The target is thiamine diphosphokinase from Desulfobulbales.

Target sequence: MFAVIFANGILDPSAELDSLIDQAELIIAADGGANHCNRLGITPDILLGDLDSIDPPLLAAYQDKAIAIHRHPRHKDATDLELALDLAVEQGARAIRLIGALGGRWDMSLANIMLAASDKYKNQEILLSGQDCSMQILHPGRDCTLSGRPGQKVSLVPLKGDVHGVTLTGFAYPLTGQTILFGSSLGVSNIMHTDQATVQHREGILLCVLFSE

Starting minibinder: QRRLTPREARQILRRVRRIMRQALKRAEERSGGGRPPPPPSSAFRAAALRSFLREHYSEDAAEEFVEELQEFRRYVEDSDDPEFLREFRDIF

Backbone model:
């Protein structure tokens, strides 16, 4: 099951976003993410959070629709995004796209990336949509196939410890069983050589950043 | 009368699938029992949906959902797209 979660951050319209919306089987609006849904002409299936960041006329309109509203007090220990991820997993999501979770504040963007990478969600395929990129969390022991274009930029960044056994196929700068040390720039600014590329690794958690240009 | 676009129809289908699934699960819970239920009839599905909407939503929200369902049904009846026909049959 494929879920899309709208968070409150920056969102740019795109053909990719339209395609994700059309493919989504579950749409969750986390707090002010509902304002994005409204601008896009989408009714979410679930609205979640303290609901303070939603335009008051929009919230009133949603109360007259068949939308599941999960109101949570602001003083909760978990963020609205974490609650939305947990709910998506509870609903059976295996693939999750986070929209509006990157950009604006660097502290929030970093926290959202690290949340998506937490062991709690290791059985989900989680991608985060940014303004000029998509980010995918890569867990060890799985082949990841990237779809793109020759010349498209790709960076691979360690998120948890050193990343061992990295094998890159279909990249301009291939790697074979290589270690990327945590903090190293070795995986930064690579390039897709074909329409499809493969990333494998044996140990550690790796962030794959695929740039639109 | 304005026709739904394919995108609008897909968005309504997503919501209908979810609400119908919840309605059937709720109806199953109320009937109890320890054995697999038989495939639900169209009449059972309609009754489960009406009961679920009444239990969980305001009258206005329930009425709007029924209107969306009727618009989607008309779209499917007029559609050449066999994907929508197949998806409609999977729900109803």
């Amino acid at each position: 099951m494929f879920a899309v979660i709208f968070a409150n951050g920056i969102l740019d319209p795109s053909a990719e976003l339209d395609s994700l919306i059309d493919q989504a089987e579950l749409i969750i609006a986390a707090d002010g993410g509902a304002n994005h849904c409204n601008r896009l002409g989408i009714t979410p299936d679930i609205l979640l959070g303290d609901l303070d960041s939603i335009d008051p006329p929009l919230l009133a309109a949603y109360q007259d629709k068949a939308i599941a509203i999960h109101r949570h007090p602001r003083h909760k220990d978990a963020t609205d995004l974490e609650l939305a991820l947990d709910l998506a997993v509870e609903q059976g999501a295996r693939a999750i796209r986070l929209i509006g979770a990157l950009g604006g504040r660097w502290d929030m963007s970093l926290a959202n990336i690290m949340l998506a990478a937490s062991d709690k969600y290791k059985n989900q395929e989680i991608l985060l949509s940014g303004q000029d990129c998509s980010m995918q969390i890569l867990h060890p022991g799985r082949d990841c196939t990237l779809s793109g274009r020759p010349g498209q930029k790709v960076s691979l960044v360690p998120l948890k410890g050193d990343v061992h056994g990295v094998t890159l196929t279909g990249f301009a700068y291939p790697l074979t069983g290589q270690t990327i040390l945590f903090g190293s720039s070795l995986g930064v600014s690579n390039i897709m050589h074909t329409d499809q590329a493969t990333v494998q690794h044996r140990e550690g958690i790796l962030l794959c950043v695929l740039f639109s240009e | 009368q304005r026709r739904l676009t394919p995108r609008e129809a897909r968005q309504i289908l997503r919501r209908v699938r979810r609400i119908m699934r919840q309605a059937l699960k709720r109806a199953e819970e109320r009937s109890g029992g320890g054995r697999p239920p038989p495939p639900p009839s169209s009449a059972f599905r309609a009754a489960a949906l009406r009961s679920f909407l009444r239990e969980h939503y305001s009258e206005d929200a329930a009425e709007e959902f029924v209107e969306e369902l009727q618009e989607f049904r008309r779209y499917v009846e007029d559609s050449d797209d066999p994907e929508f026909l197949r998806e409609f049959r999977d729900i109803f």

All structures and binding changes here are computational predictions, and none has been confirmed by measurement.

## Positions 64 and 80

Q: Does E64Y/D80G impair binding to the target?

A: Yes, predicted binding falls sharply. E64, on the binder's third helix, forms a salt bridge with target K65, while a tyrosine only rests against that lysine. The binder's loop residue 80 makes no steady contact either way. Binder R15 also loses touch with target T43, and binder R18 with target L26. These losses may matter, but neither swap can be singled out. The starting design remains the current lead.

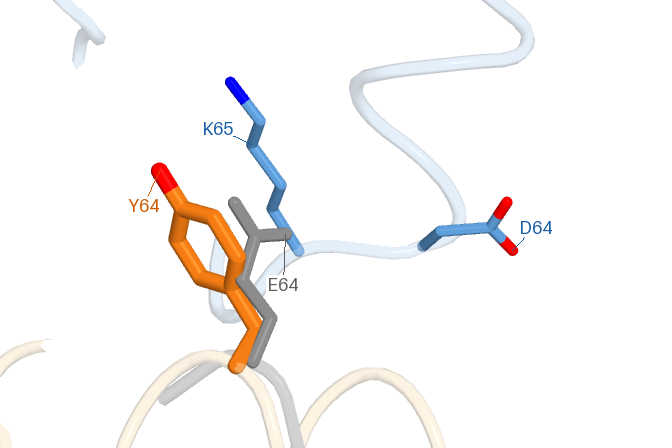
E64Y beside target D64 and K65, with the old side chain gray, the new one orange and the target's residues blue. Each close-up shows one of several predicted models, with close polar atoms joined by dashes; a bond that most other predictions lack is treated as absent in the text.

## Positions 10 and 14

Q: What happens to binding in the R10T/R14L mutant?

A: It likely drops a long way, and no reliable bound arrangement emerges. Both arginines sit on the binder's first helix. R10 leans on target D22. R14 lies against target E25 and I27, forms a salt bridge with D45 and hydrogen bonds to the T43 backbone. Shorter, uncharged side chains probably serve this acidic patch poorly.

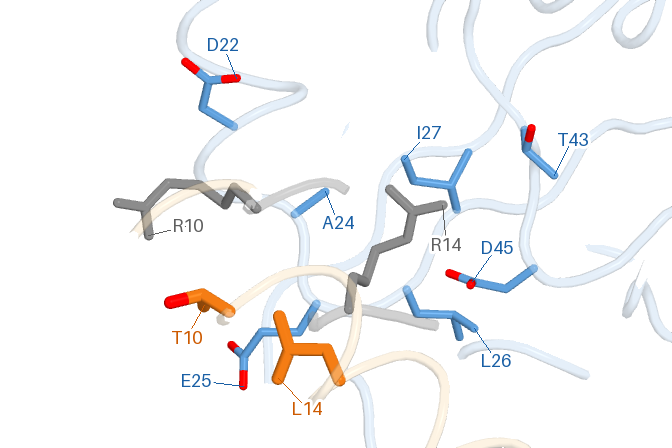
R10T and R14L near target D22, E25, I27, T43 and D45.

## Positions 7, 11, 61 and 64

Q: Can you tell me if R7N/Q11W/A61K/E64N compromises binding?

A: Yes, severely, by prediction, and the binder's placement becomes uncertain. The swaps remove R7's salt bridges to target D18 and D22, and E64's to target K65. They also add bulk at Q11, which grazes the target around I21 and I42, and at A61, which nestles against target D64 and K65. Lost charge pairs or crowding could be responsible.

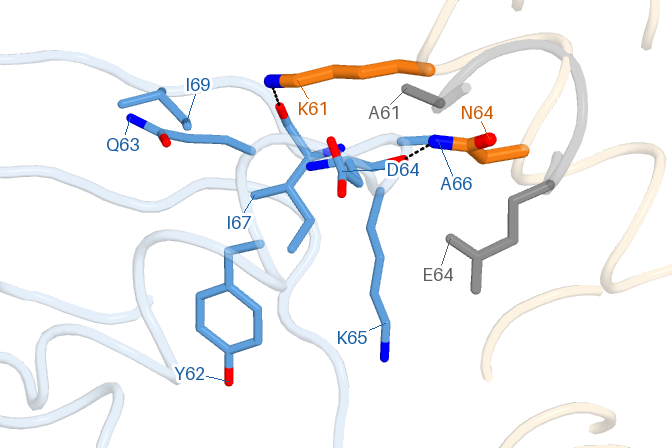
A61K and E64N near target D64, K65 and A66.

## Positions 7, 58, 64 and 65

Q: Suppose R7H/S58T/E64Q/F65E were present. Would this be a poorer binder?

A: Yes, a much poorer one is predicted, with no dependable docking. The salt bridges of binder R7 and E64 again lose their charged side chains. The binder's loop residue S58 only brushes target Q63, but F65 covers target A66, a nonpolar contact that glutamate would probably suit badly.

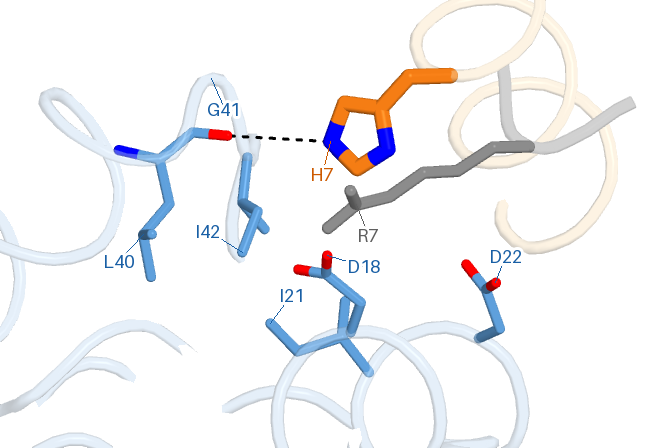
R7H near target D18, I21 and D22.

## Positions 15 and 57

Q: Is R15H/Y57L worth making?

A: Probably not, as binding is predicted to fall steeply and the complex is poorly defined. In the current lead, R15 reaches from the first helix to target T43, and the loop residue Y57 lies across target A66 and I67. Smaller side chains may fail to span those gaps.

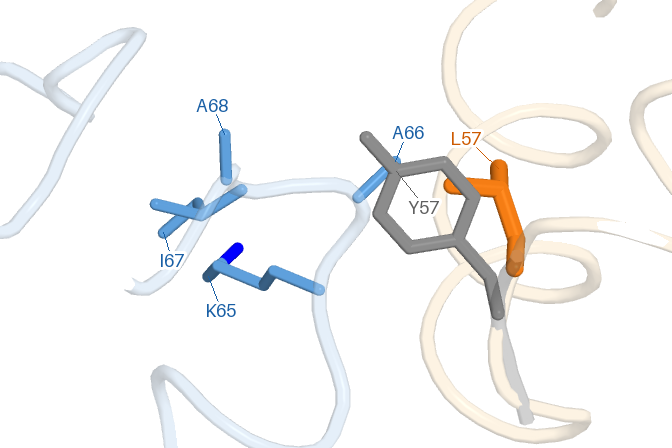
Y57L, laid onto the earlier design's pose, near target A66 and I67.

## Positions 15 and 57 again

Q: If the binder carried R15W/Y57W, would binding get stronger?

A: No, it is expected to weaken greatly, again without a trustworthy placement. Tryptophan offers plenty of surface to target T43, A66 and I67, so side-chain size alone seems not to be the issue. At least one of these binder positions may need its original shape or chemistry.

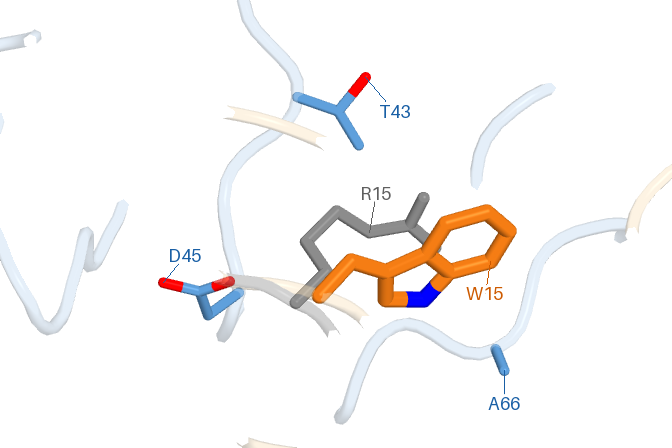
R15W near target T43, D45 and A66.

## Positions 10, 14, 61 and 65

Q: Does R10H/R14N/A61P/F65Y impair binding?

A: Yes, heavily in the prediction, which finds no convincing fit. The binder gives up the arginines facing target D22 and D45. Proline may also distort its third helix beside target D64 and K65, and tyrosine adds a hydroxyl near target A66. Their separate effects are unknown.

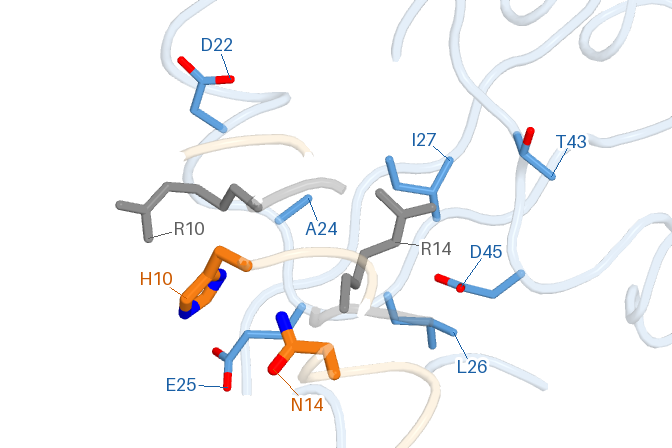
R10H and R14N, laid onto the earlier design's pose, near target D22, E25 and D45.

## Positions 11, 18, 57 and 64

Q: What happens to binding with Q11W/R18Y/Y57S/E64Q?

A: It likely goes far down, leaving the bound geometry unresolved. R18, on the binder's first helix, touches target L26, D45 and I46 and hydrogen bonds to Q91. Its replacement comes with added bulk at binder position 11, loss of the ring over target A66 and I67, and loss of the charge facing target K65. That says little about tyrosine at 18 by itself.

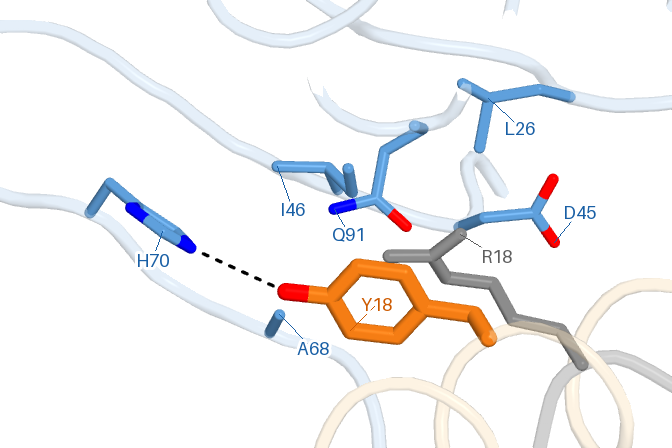
R18Y near target L26, D45, I46 and Q91.

## Position 65

Q: Can you tell me if F65M compromises binding?

A: It doesn't; it is predicted to strengthen it. The binder's phenylalanine sits against target A66, whereas methionine only skims it, so the contacts don't explain the gain. A flexible nonpolar side chain may simply be easier to accommodate. This mutant becomes the current lead.

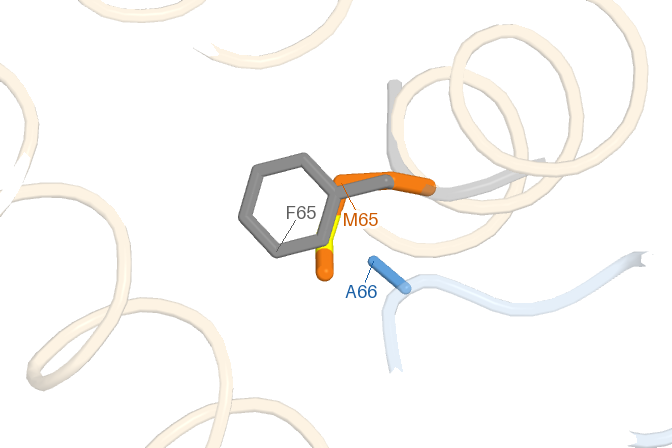
F65M beside target A66.

## Positions 10 and 18

Q: Suppose R10L/R18H were present. Would this be a poorer binder?

A: Yes, far poorer by prediction, and no clear binding mode survives. In the current lead, R10 has a salt bridge to target D22, which leucine cannot make. Histidine may also be too short to keep R18's contacts with target L26, D45 and Q91.

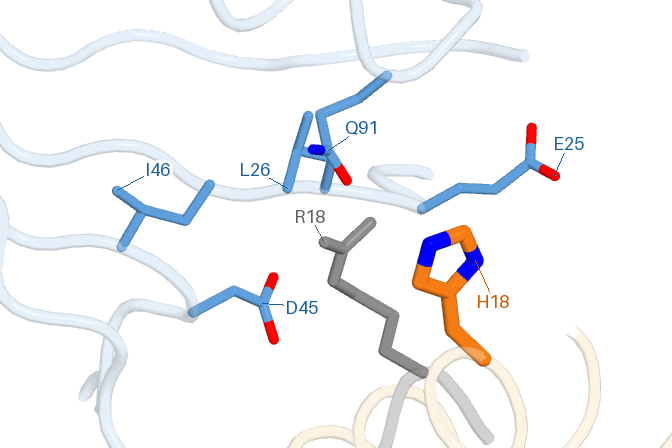
R18H, laid onto the earlier design's pose, near target L26, D45 and Q91.

## Positions 18 and 60

Q: Is R18F/D60K worth making?

A: Probably, yes. A gain in binding is predicted. F18 gives up the hydrogen bond to target Q91, but keeps L26 and D45 and adds I46 and A68. With its nonpolar strand residues, that patch plausibly suits a phenyl ring. Binder Q22 now hydrogen bonds to target Q91 instead.

On the binder's third helix, D60 sits uncomfortably near the like-charged target D64, and lysine turns that into a salt bridge. Either swap or both could supply the gain, and both join the current lead.

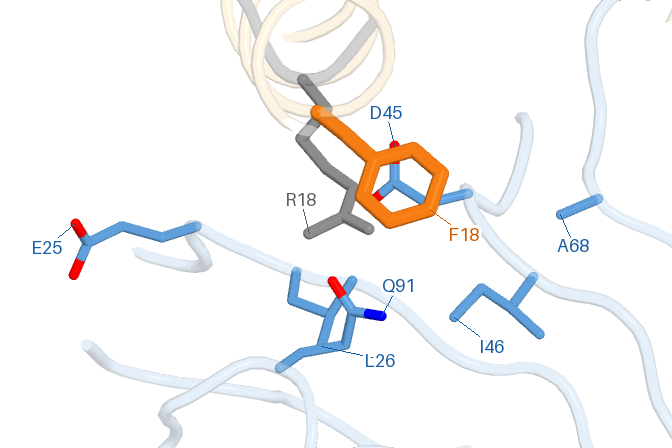
R18F near target L26, D45, I46, A68 and Q91.

## Position 28

Q: If the binder carried E28A, would binding get stronger?

A: No, predicted binding stays about the same. This position on the binder's first helix has no lasting target contact as either residue. The swap is not kept.

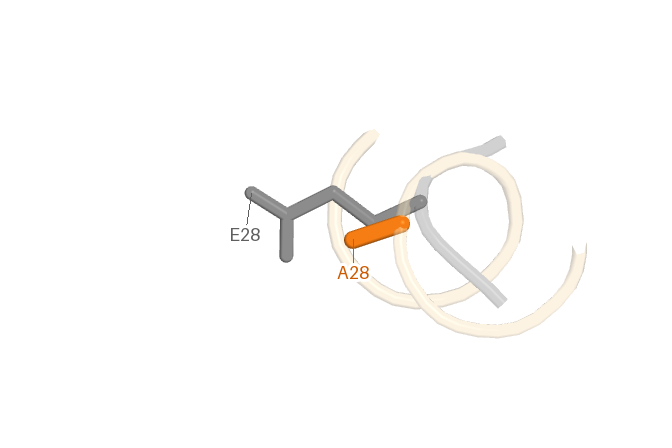
E28A, with no target residue close enough to be drawn.

## Positions 52 and 64

Q: Does F52H/E64Y impair binding?

A: No, it is predicted to stay largely intact. Position 52, on the binder's second helix, is away from the target before and after. Y64 trades the salt bridge with target K65 for simple contact, and binder A61 loses touch with target D64. The current lead is unchanged.

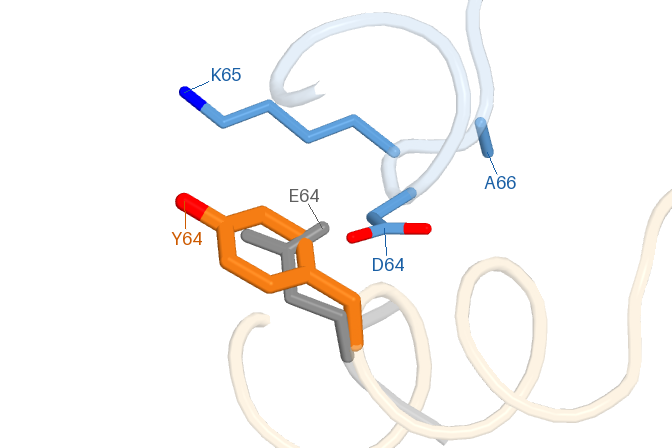
E64Y near target D64, K65 and A66.

## Position 64

Q: What happens to binding with E64Y alone?

A: It likely stays put. The binder's ring lies along target K65, apparently an even trade for the salt bridge. The steep predicted fall with E64Y/D80G may therefore depend on that pairing or on the earlier background. E64 stays.

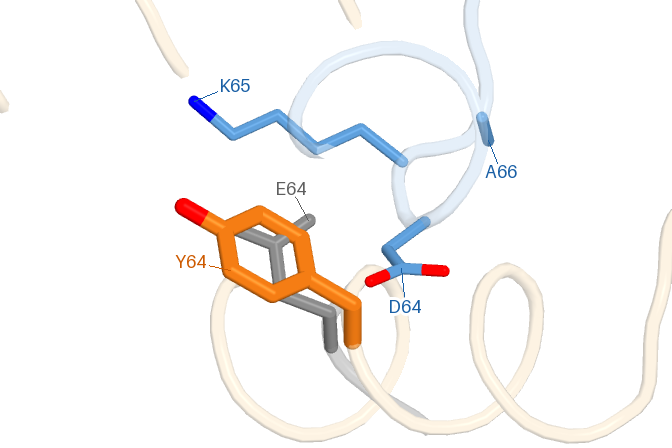
E64Y beside target D64, K65 and A66.

## Positions 37, 68, 80 and 90

Q: Can you tell me if P37L/E68L/D80G/D90A compromises binding?

A: It doesn't; stronger binding is predicted. None of these binder positions touches the target steadily, before or after: 37 and 80 are in loops, 68 in the third helix and 90 in the fourth. Yet binder A61 gains a backbone-to-backbone hydrogen bond with target D64. Binder E64 loses its salt bridge, lies along target K65 and hydrogen bonds to the A66 backbone.

The effect seems indirect, perhaps a reseating of the third helix, and no single swap can take credit. All four enter the current lead, including D80G, which evidently isn't harmful in every setting.

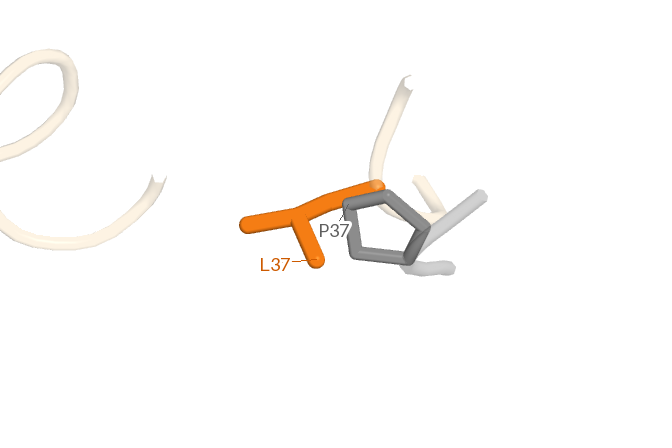
P37L, with no target residue close enough to be drawn.

## Positions 14 and 15

Q: Suppose R14A/R15N were present. Would this be a poorer binder?

A: Yes, a far poorer one is expected, with no credible placement. Alanine cannot replace R14's contacts with target E25, L26 and I27, its salt bridge to D45 or its hydrogen bond to the T43 backbone. Asparagine may also fall short of target T43, which binder R15 touches.

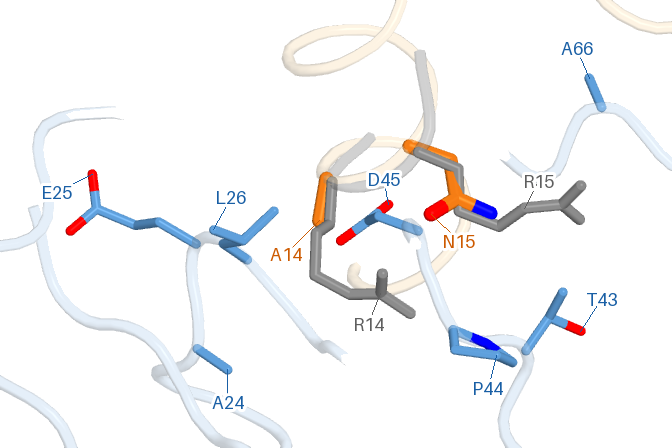
R14A and R15N, laid onto the earlier design's pose, near target E25, L26, T43 and D45.

## Position 14

Q: Is R14I worth making?

A: Probably not, as predicted binding falls sharply. Isoleucine touches target L26 and Q91, but loses the bonds to D45 and T43, and the binder shifts. Its R7 and R10 lose their salt bridges, with R7 moving to target E25 and the backbone of D22 and A24. This lone swap suggests that R14 holds the first helix in register.

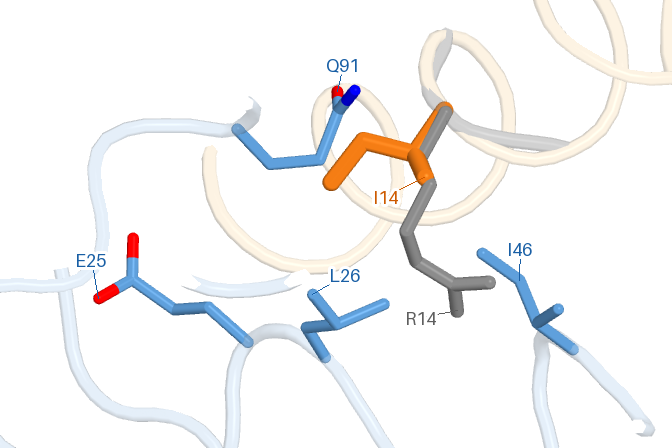
R14I, with the old binder laid onto the new pose, near target E25, L26, I46 and Q91.

## What the target wants

The best design carries R18F/P37L/D60K/F65M/E68L/D80G/D90A. It is predicted to bind far better than the start, with a confidently modelled interface.

Final sequence: QRRLTPREARQILRRVRFIMRQALKRAEERSGGGRPLPPPSSAFRAAALRSFLREHYSEKAAEEMVELLQEFRRYVEDSGDPEFLREFRAIF

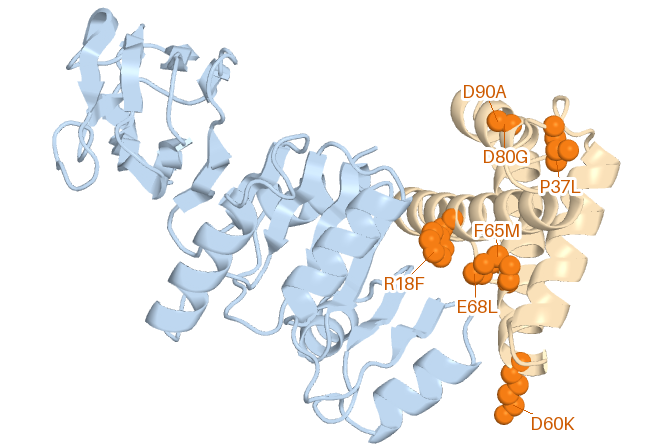
The whole final complex, with the target pale blue, the binder pale orange and side chains that differ from the start as orange spheres.

The predictions favor long, positive side chains on the binder's first helix. R14 has the clearest support, bonding to target D45 and the T43 backbone. R7 and R10 pair with the acidic helix carrying target D18 and D22, and R15 rests on target T43. Further along, they favor nonpolar contact, with binder F18 against target L26, I46 and A68, and binder I19 against target A66. Binder Q22 supplies the hydrogen bond to target Q91.

Around target residues 64 to 67, the favored binder has Y57 and M65 covering A66, a small A61 close to the backbone, and K60 facing D64, though that pair ends up touching without a salt bridge. Binder position 64 can take glutamate or tyrosine, at least in some backgrounds.

Above all, the predictions argue against replacing R14. They also caution against changing binder R7, R10, R15 or Y57, enlarging Q11, putting lysine or proline at 61, or placing an acid beside target D64, although that evidence comes only from combined swaps.